# Designing a minibinder against the thioesterase YigI

The target is the medium/long-chain acyl-CoA thioesterase YigI from unclassified Planctomycetota.

Target sequence: MSPDPAPLSSFNQHLGFEVEDREDGTSLVRLPEGHNLRNELGVVHGGVAMALLDSAMGRTAVRSLEPGARAATVQFSVQFLAPAEGRLTASARVARAGRSIAFMEGECIRDDGVVVARAHGTWAVRRPESA

Starting binder sequence: SYFDDEDFLLMEEFLREEAEVELRDRGQAAGAPPDAPPPEEEVERLAAVLQREDRRILLQVTPEQADRYFGGADRRRR

All structures and binding effects here are computed rather than measured, so read each as a prediction.

## M11I + E18D

Q: True or false: relative to the starting binder, M11I + E18D would favor binding.

A: False; predicted binding is far worse. In the binder's first helix, M11 rests on target F103, while E18 lies against target H120 and the like-charged E105. The candidate has no reliably modeled bound position. Branched isoleucine or shorter aspartate may fit poorly, but their effects cannot be separated. The starting binder remains the parent sequence, the best design so far, on which the next candidate is built.

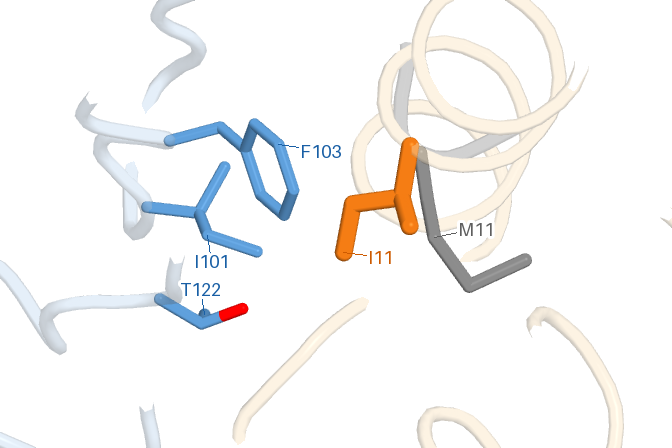
Binder substitution M11I near target I101, F103 and T122, with the old side chain gray, the new one orange and target residues blue. Only one of the repeated predictions is pictured each time, with dashes for its possible hydrogen bonds; the text goes by what most predictions agree on, which may be fewer bonds.

## E13D

Q: Would E13D hurt the binder's grip on the target?

A: Yes, it is predicted to weaken binding greatly. Binder E13, in the first helix, lies against target R96 and forms a salt bridge with it. With aspartate, no convincing complex emerges. The charge is unchanged but the side chain is one carbon shorter, which suggests that reach matters.

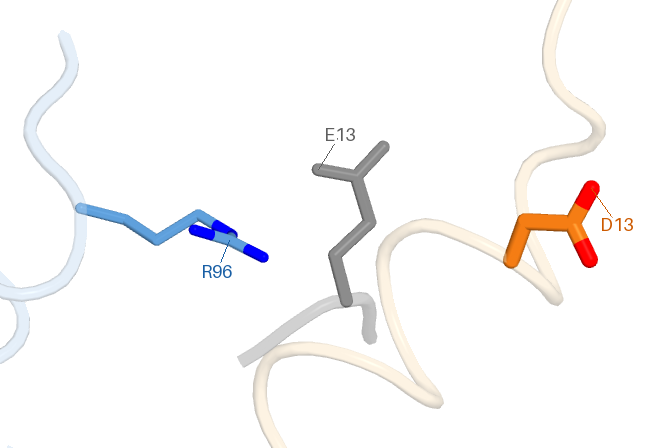
Binder substitution E13D beside target R96, overlaid on the parent's pose.

## F70H

Q: In which direction does F70H push predicted binding?

A: Downward. Binder F70, in the third helix, nestles against target R70, A71, A72, A124, V125 and R126, and its backbone hydrogen-bonds to target R70. Histidine keeps most of these neighbors, but loses that bond and trades packing against A124 for a hydrogen bond to its backbone. Binder L58 also gains contact with target T122. The patch seems to prefer the larger, less polar phenyl ring.

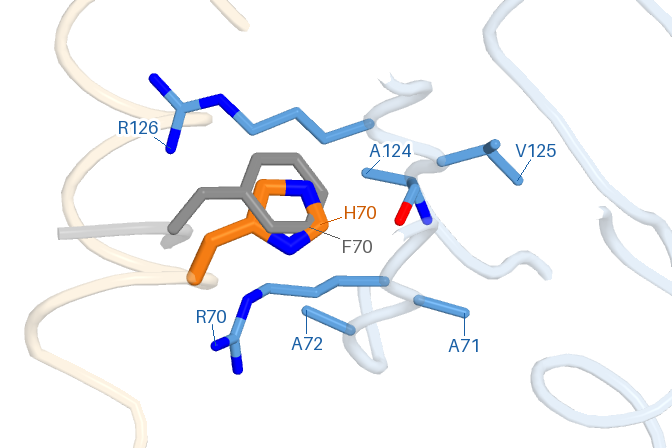
Binder substitution F70H among target R70, A71, A72, A124, V125 and R126.

## L10I + V61L

Q: Does L10I + V61L outperform the parent sequence at binding?

A: No, they are predicted to perform alike. Binder position 10, in the first helix, shifts from target F103 to R96. Loop position 61 grazes target V74 before the change, and both V74 and A124 after it. Elsewhere, binder D7 hydrogen-bonds to the backbone of target R99, binder L58 meets target I101, and binder D74 pairs with target R70. These extra contacts bring no net gain, and neither substitution is kept.

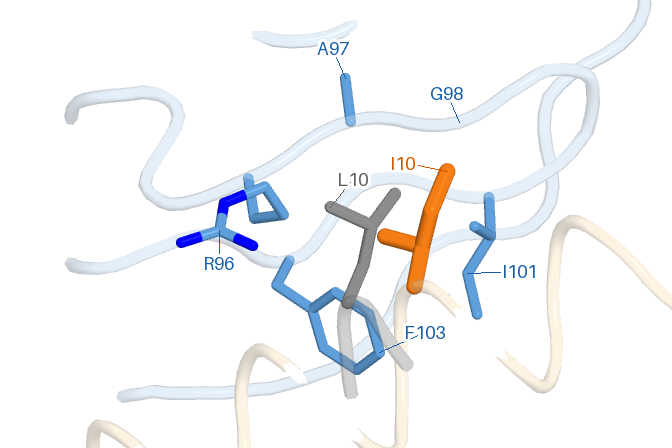
Binder substitution L10I near target R96, I101 and F103.

## E17F

Q: Might E17F be expected to bind the target more poorly?

A: No; predicted binding is similar. Binder E17, in the first helix, forms a salt bridge with target R96, whereas phenylalanine only brushes target R96 and E105. Binder F14 gains contact with R96. The bridge appears dispensable, perhaps because binder E13 engages the same arginine. With nothing gained, the parent sequence keeps E17.

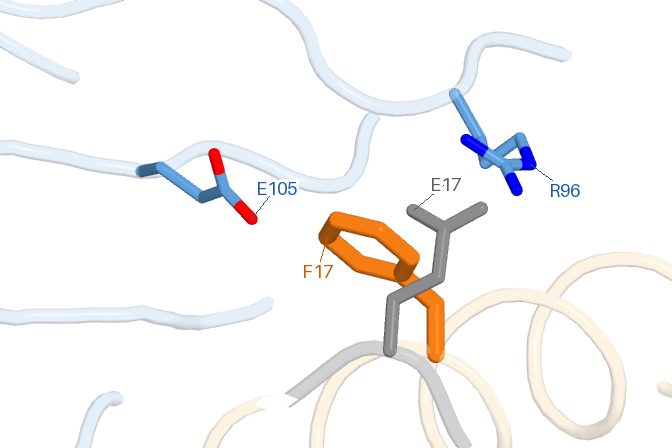
Binder substitution E17F near target R96 and E105.

## E13Y

Q: Does binding survive E13Y intact?

A: No, it is predicted to weaken sharply. Tyrosine removes the charge that binder E13 offers target R96, and the candidate cannot be placed on the target with confidence. Together with E13D, this suggests that the position needs both glutamate's charge and its length.

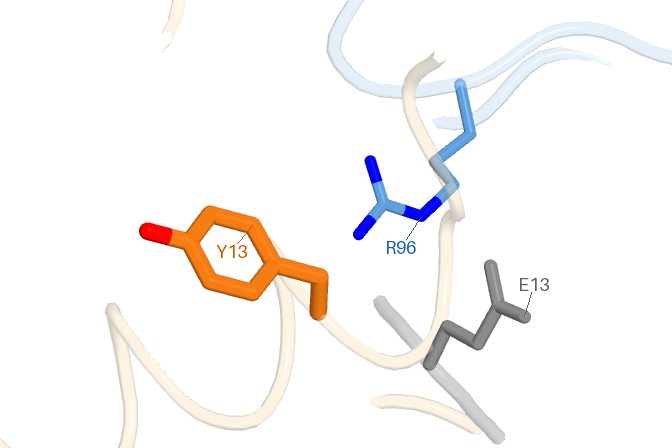
Binder substitution E13Y beside target R96, overlaid on the parent's pose.

## G72D

Q: True or false: relative to the parent sequence, G72D would favor binding.

A: True; predicted binding improves. Binder G72 sits in a loop and makes no lasting contact with the target. Aspartate forms salt bridges with both target R70 and R126, the arginines that also touch binder F70. A negative charge within reach of two positive ones plausibly secures this end of the interface. G72D joins the parent sequence.

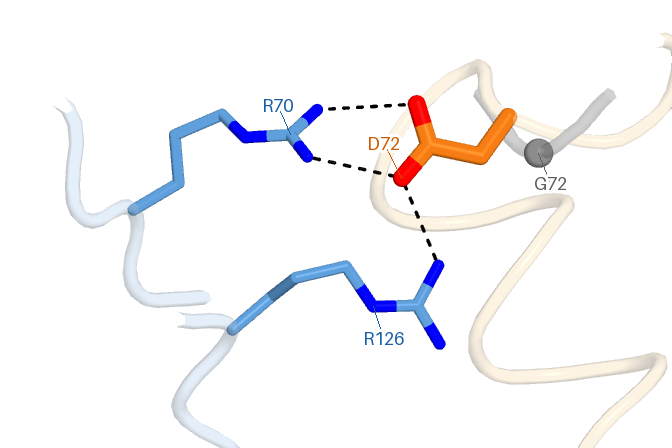
Binder substitution G72D with target R70 and R126.

## A66E + D67E

Q: Would A66E + D67E hurt the binder's grip on the target?

A: Yes, a much weaker grip is predicted. In the binder's third helix, A66 skims target R126 and D67 forms a salt bridge with it. The candidate yields no trustworthy complex. Adding acid near an arginine looks attractive, but the longer side chains may disturb the local fit. This pair alone cannot show which substitution is responsible.

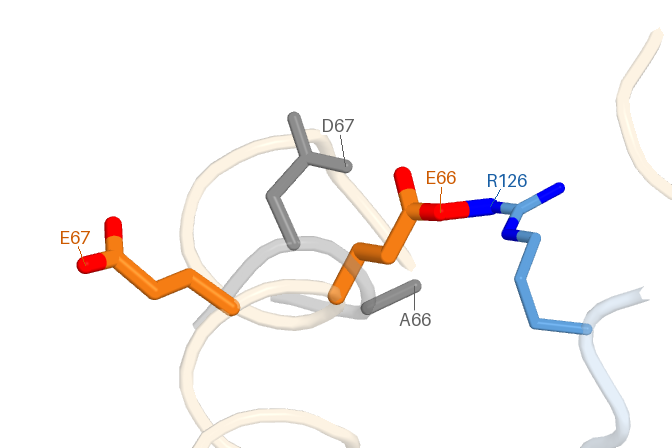
Binder substitutions A66E + D67E beside target R126.

## F70D

Q: In which direction does F70D push predicted binding?

A: Downward. Aspartate at binder position 70 touches target R70 and forms a salt bridge with it, but gives up the backbone hydrogen bond and the ring's contacts with target A71, A72, A124, V125 and R126. A bridge between binder D4 and target R99 also disappears. As with histidine, a polar interaction seems a poor exchange for broad nonpolar packing.

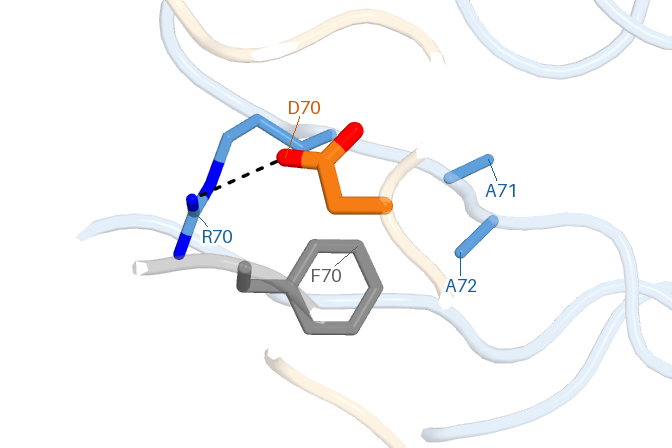
Binder substitution F70D near target R70, A71 and A72, with the parent overlaid on the candidate's pose.

## A66E

Q: Does A66E alone outperform the parent sequence at binding?

A: No, it is predicted to underperform by a wide margin. Binder A66 only grazes target R126, yet glutamate here leaves no dependable bound arrangement. That faint contact does not explain the loss, though crowding or repulsion from nearby binder acids is possible. A66E could account for the result of A66E + D67E, leaving the effect of D67E unknown.

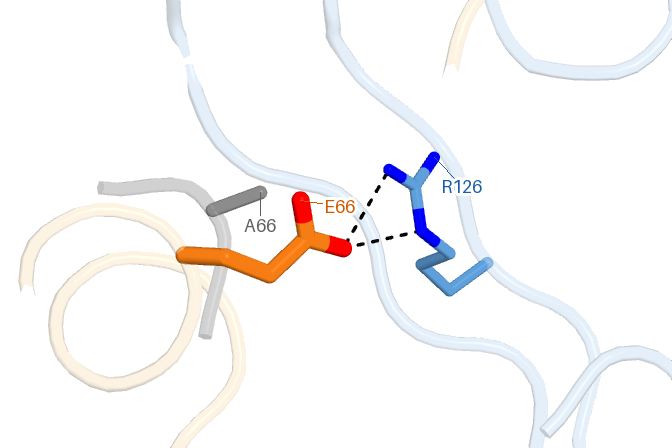
Binder substitution A66E beside target R126.

## F3V

Q: Might F3V be expected to bind the target more poorly?

A: Yes, far poorer binding is expected. F3, in the binder's opening loop, spreads over target S100, I101 and A124, while valine reaches only I101. New hydrogen bonds from binder Y2 to target S100 and from binder D7 to target R99 do not make up the difference. The surface probably needs a large side chain to cover it.

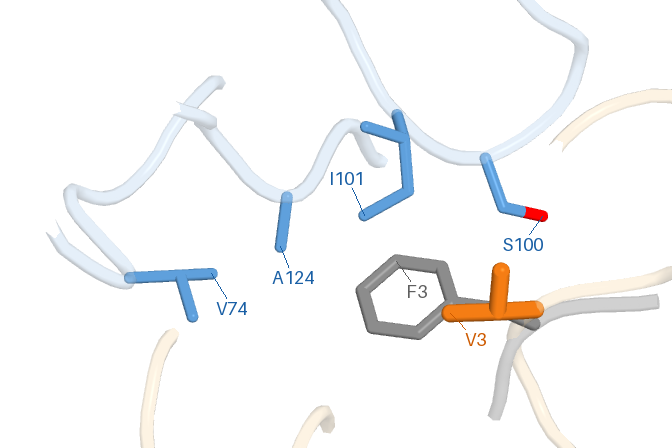
Binder substitution F3V near target V74, S100, I101 and A124.

## D4F + E18N

Q: Does binding survive D4F + E18N intact?

A: No, predicted binding falls steeply. In the parent sequence, loop residue D4 forms a salt bridge with target R99, and E18 touches target H120 close to E105. The candidate finds no credible position on the target. Removing the acid that pairs with R99 is a plausible cause, but E18N may contribute too.

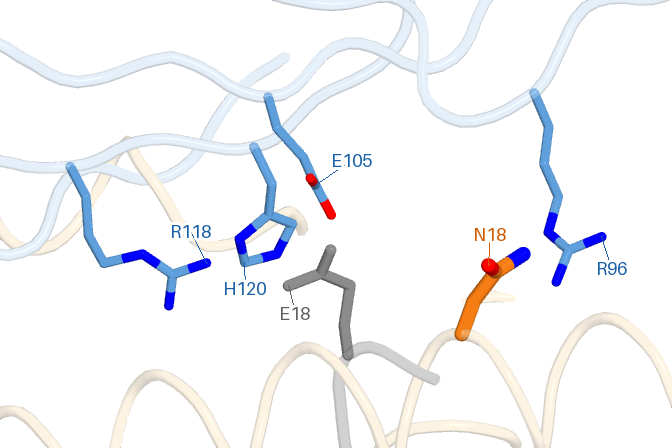
Binder substitution E18N near target R96, E105, R118 and H120, overlaid on the parent's pose.

## E18N + I57V

Q: True or false: relative to the parent sequence, E18N + I57V would favor binding.

A: False; it is predicted to disfavor binding. Binder N18 keeps the contact with target H120 and removes the like charge beside target E105. In the second helix, binder position 57 touches target Q75 as either isoleucine or valine. These contacts do not explain the decline. All three candidates that replace E18 fare worse, although each carries a second substitution.

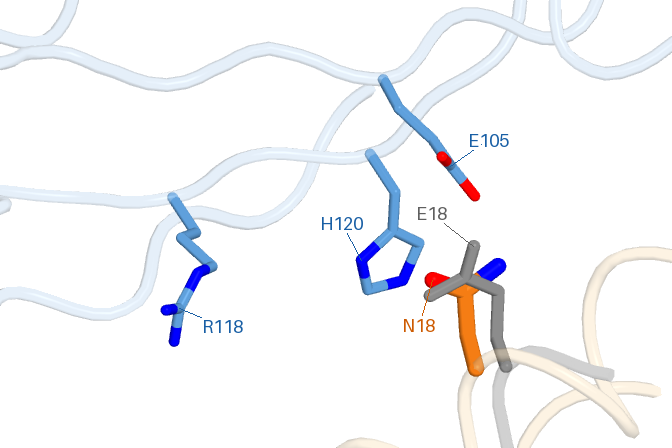
Binder substitution E18N near target E105, R118 and H120.

## F14L

Q: Would F14L hurt the binder's grip on the target?

A: Yes, the modeled grip is far weaker. From the first helix, binder F14 lies across A95, F103, E105 and H120 on the target's strands. With leucine, the binder's placement becomes uncertain. Since leucine is also hydrophobic, the size and flat aromatic face of phenylalanine are probably what suit this surface.

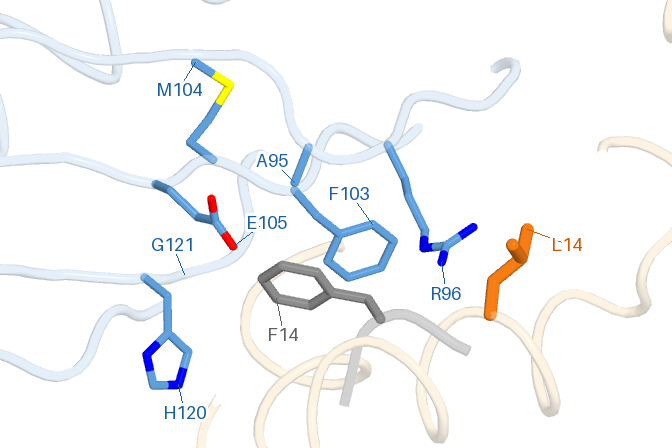
Binder substitution F14L near target A95, F103, E105 and H120, overlaid on the parent's pose.

## A29L + L50M

Q: In which direction does A29L + L50M push predicted binding?

A: Upward. Neither original residue contacts the target consistently. Now L29, in the binder's first helix, meets target L81, and M50, in its second, rests against target H120. Binder E22 and D25 also gain contacts with target Q79 and L81, respectively. Longer nonpolar side chains appear to widen the interface, though neither substitution can be credited alone. Both join G72D in the parent sequence.

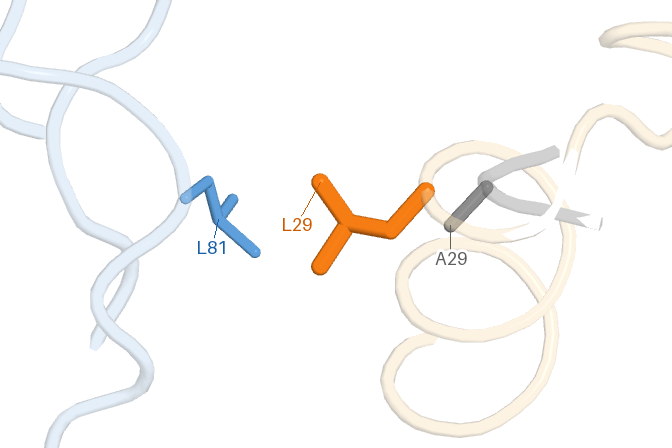
Binder substitution A29L beside target L81, with the parent overlaid on the candidate's pose.

## L10A + D25E + D72G

Q: Does L10A + D25E + D72G outperform the parent sequence at binding?

A: No, it is predicted to underperform. Binder position 10 keeps target R96 but loses F103. Binder position 25, also in the first helix, loses its contact with target L81 and its salt bridge with R118. Restoring glycine at binder position 72 removes the bridges to target R70 and R126.

Binder D7 gains hydrogen bonds to the backbone of target R99 and S100, while binder E18 and E22 stop packing against target E105 and Q79. Given the earlier gain from G72D, its reversal probably contributes to the decline, but each substitution's share is unknown.

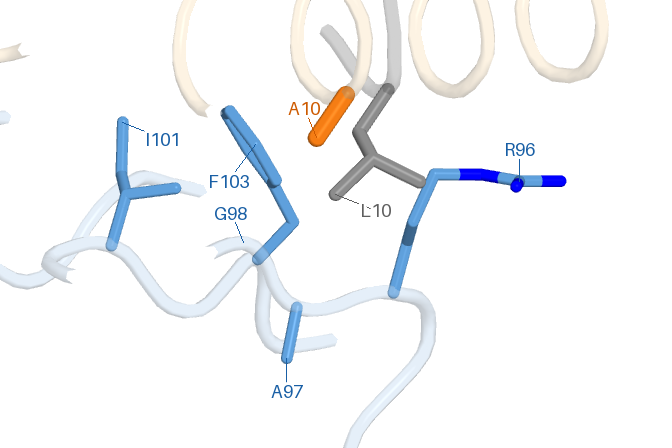
Binder substitution L10A near target R96, I101 and F103.

## D7M

Q: Might D7M be expected to bind the target more poorly?

A: Yes, much poorer binding is expected. Binder D7, in the first helix, sits against target I101. Methionine might seem a natural partner for isoleucine, yet it gives no reliable complex. In several other candidates, D7 hydrogen-bonds to the backbone of the neighboring target loop, hinting that a short polar side chain fits better here.

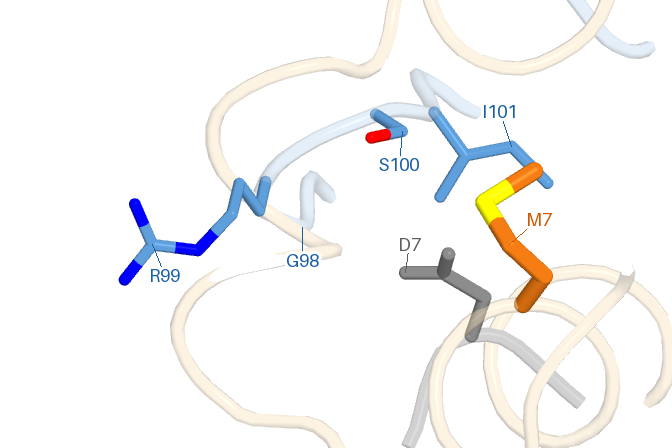
Binder substitution D7M near target G98, R99, S100 and I101, overlaid on the parent's pose.

## E22V + D54N + Y69V

Q: Does binding survive E22V + D54N + Y69V intact?

A: Yes, and it is predicted to improve. In the binder's first helix, position 22 goes from packing against target Q79 to lightly touching Q79 and H120. In the second, N54 preserves aspartate's hydrogen bond to target Q75. In the third, Y69 only grazes target A72 and V74 in the parent sequence, and valine grazes just A72. Binder L58 gains contact with target I101.

The contacts offer no clear explanation. Removing two negative charges from an acidic binder may help, but no substitution is tested alone. All three are kept.

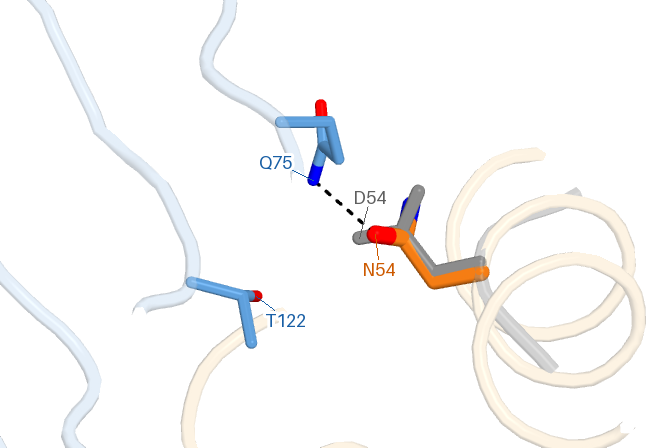
Binder substitution D54N near target Q75 and T122.

## E22V + A29L + L50M + D54N + Y69V + G72D

The best design overall carries these six substitutions. It is predicted to bind far better than the starting binder, and its interface is modeled with confidence.

Final binder sequence: SYFDDEDFLLMEEFLREEAEVVLRDRGQLAGAPPDAPPPEEEVERLAAVMQRENRRILLQVTPEQADRVFGDADRRRR

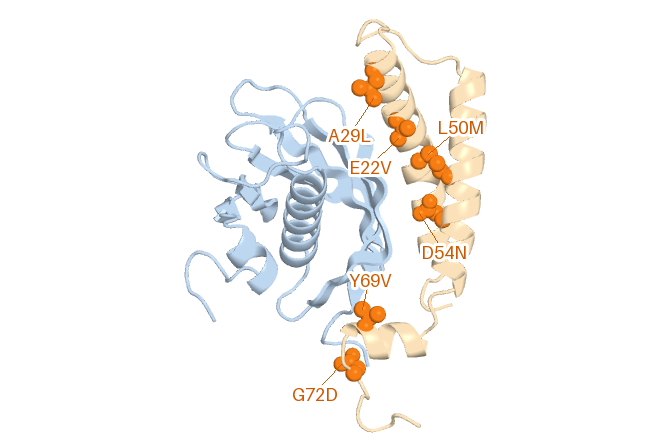
The whole final complex, with the target pale blue, the binder pale orange and the side chains that differ from the start as orange spheres.

## What this target wants from a binder

The predictions favor phenylalanine at three binder positions: F3 over target I101 and A124, F14 over target F103 and H120, and F70 across target residues 70–72 and 124–126. Every smaller or more polar replacement tried at these positions lowers predicted binding. Nonpolar L10 and M11 add to the binder's cover of target F103, and the pair L29 and M50 extends its packing to target L81 and H120.

Around this core, the predictions favor acids placed to meet the target's arginines. The clearest cases are binder E13 with target R96 and binder D72 with target R70 and R126. Binder D4, D25 and D67 pair with target R99, R118 and R126, respectively, although none is changed in isolation. The charge on binder E17 appears optional, and neutral V22, N54 and V69 are favored as a group.

The predictions argue against shrinking the binder's three key phenylalanines, shortening E13 or exchanging it for tyrosine, and placing methionine at position 7 or glutamate at position 66. They also advise caution in replacing binder E18 merely because it sits near a like charge. On this target, a matching charge or a hydrophobic side chain appears to help only when its length and shape also fit.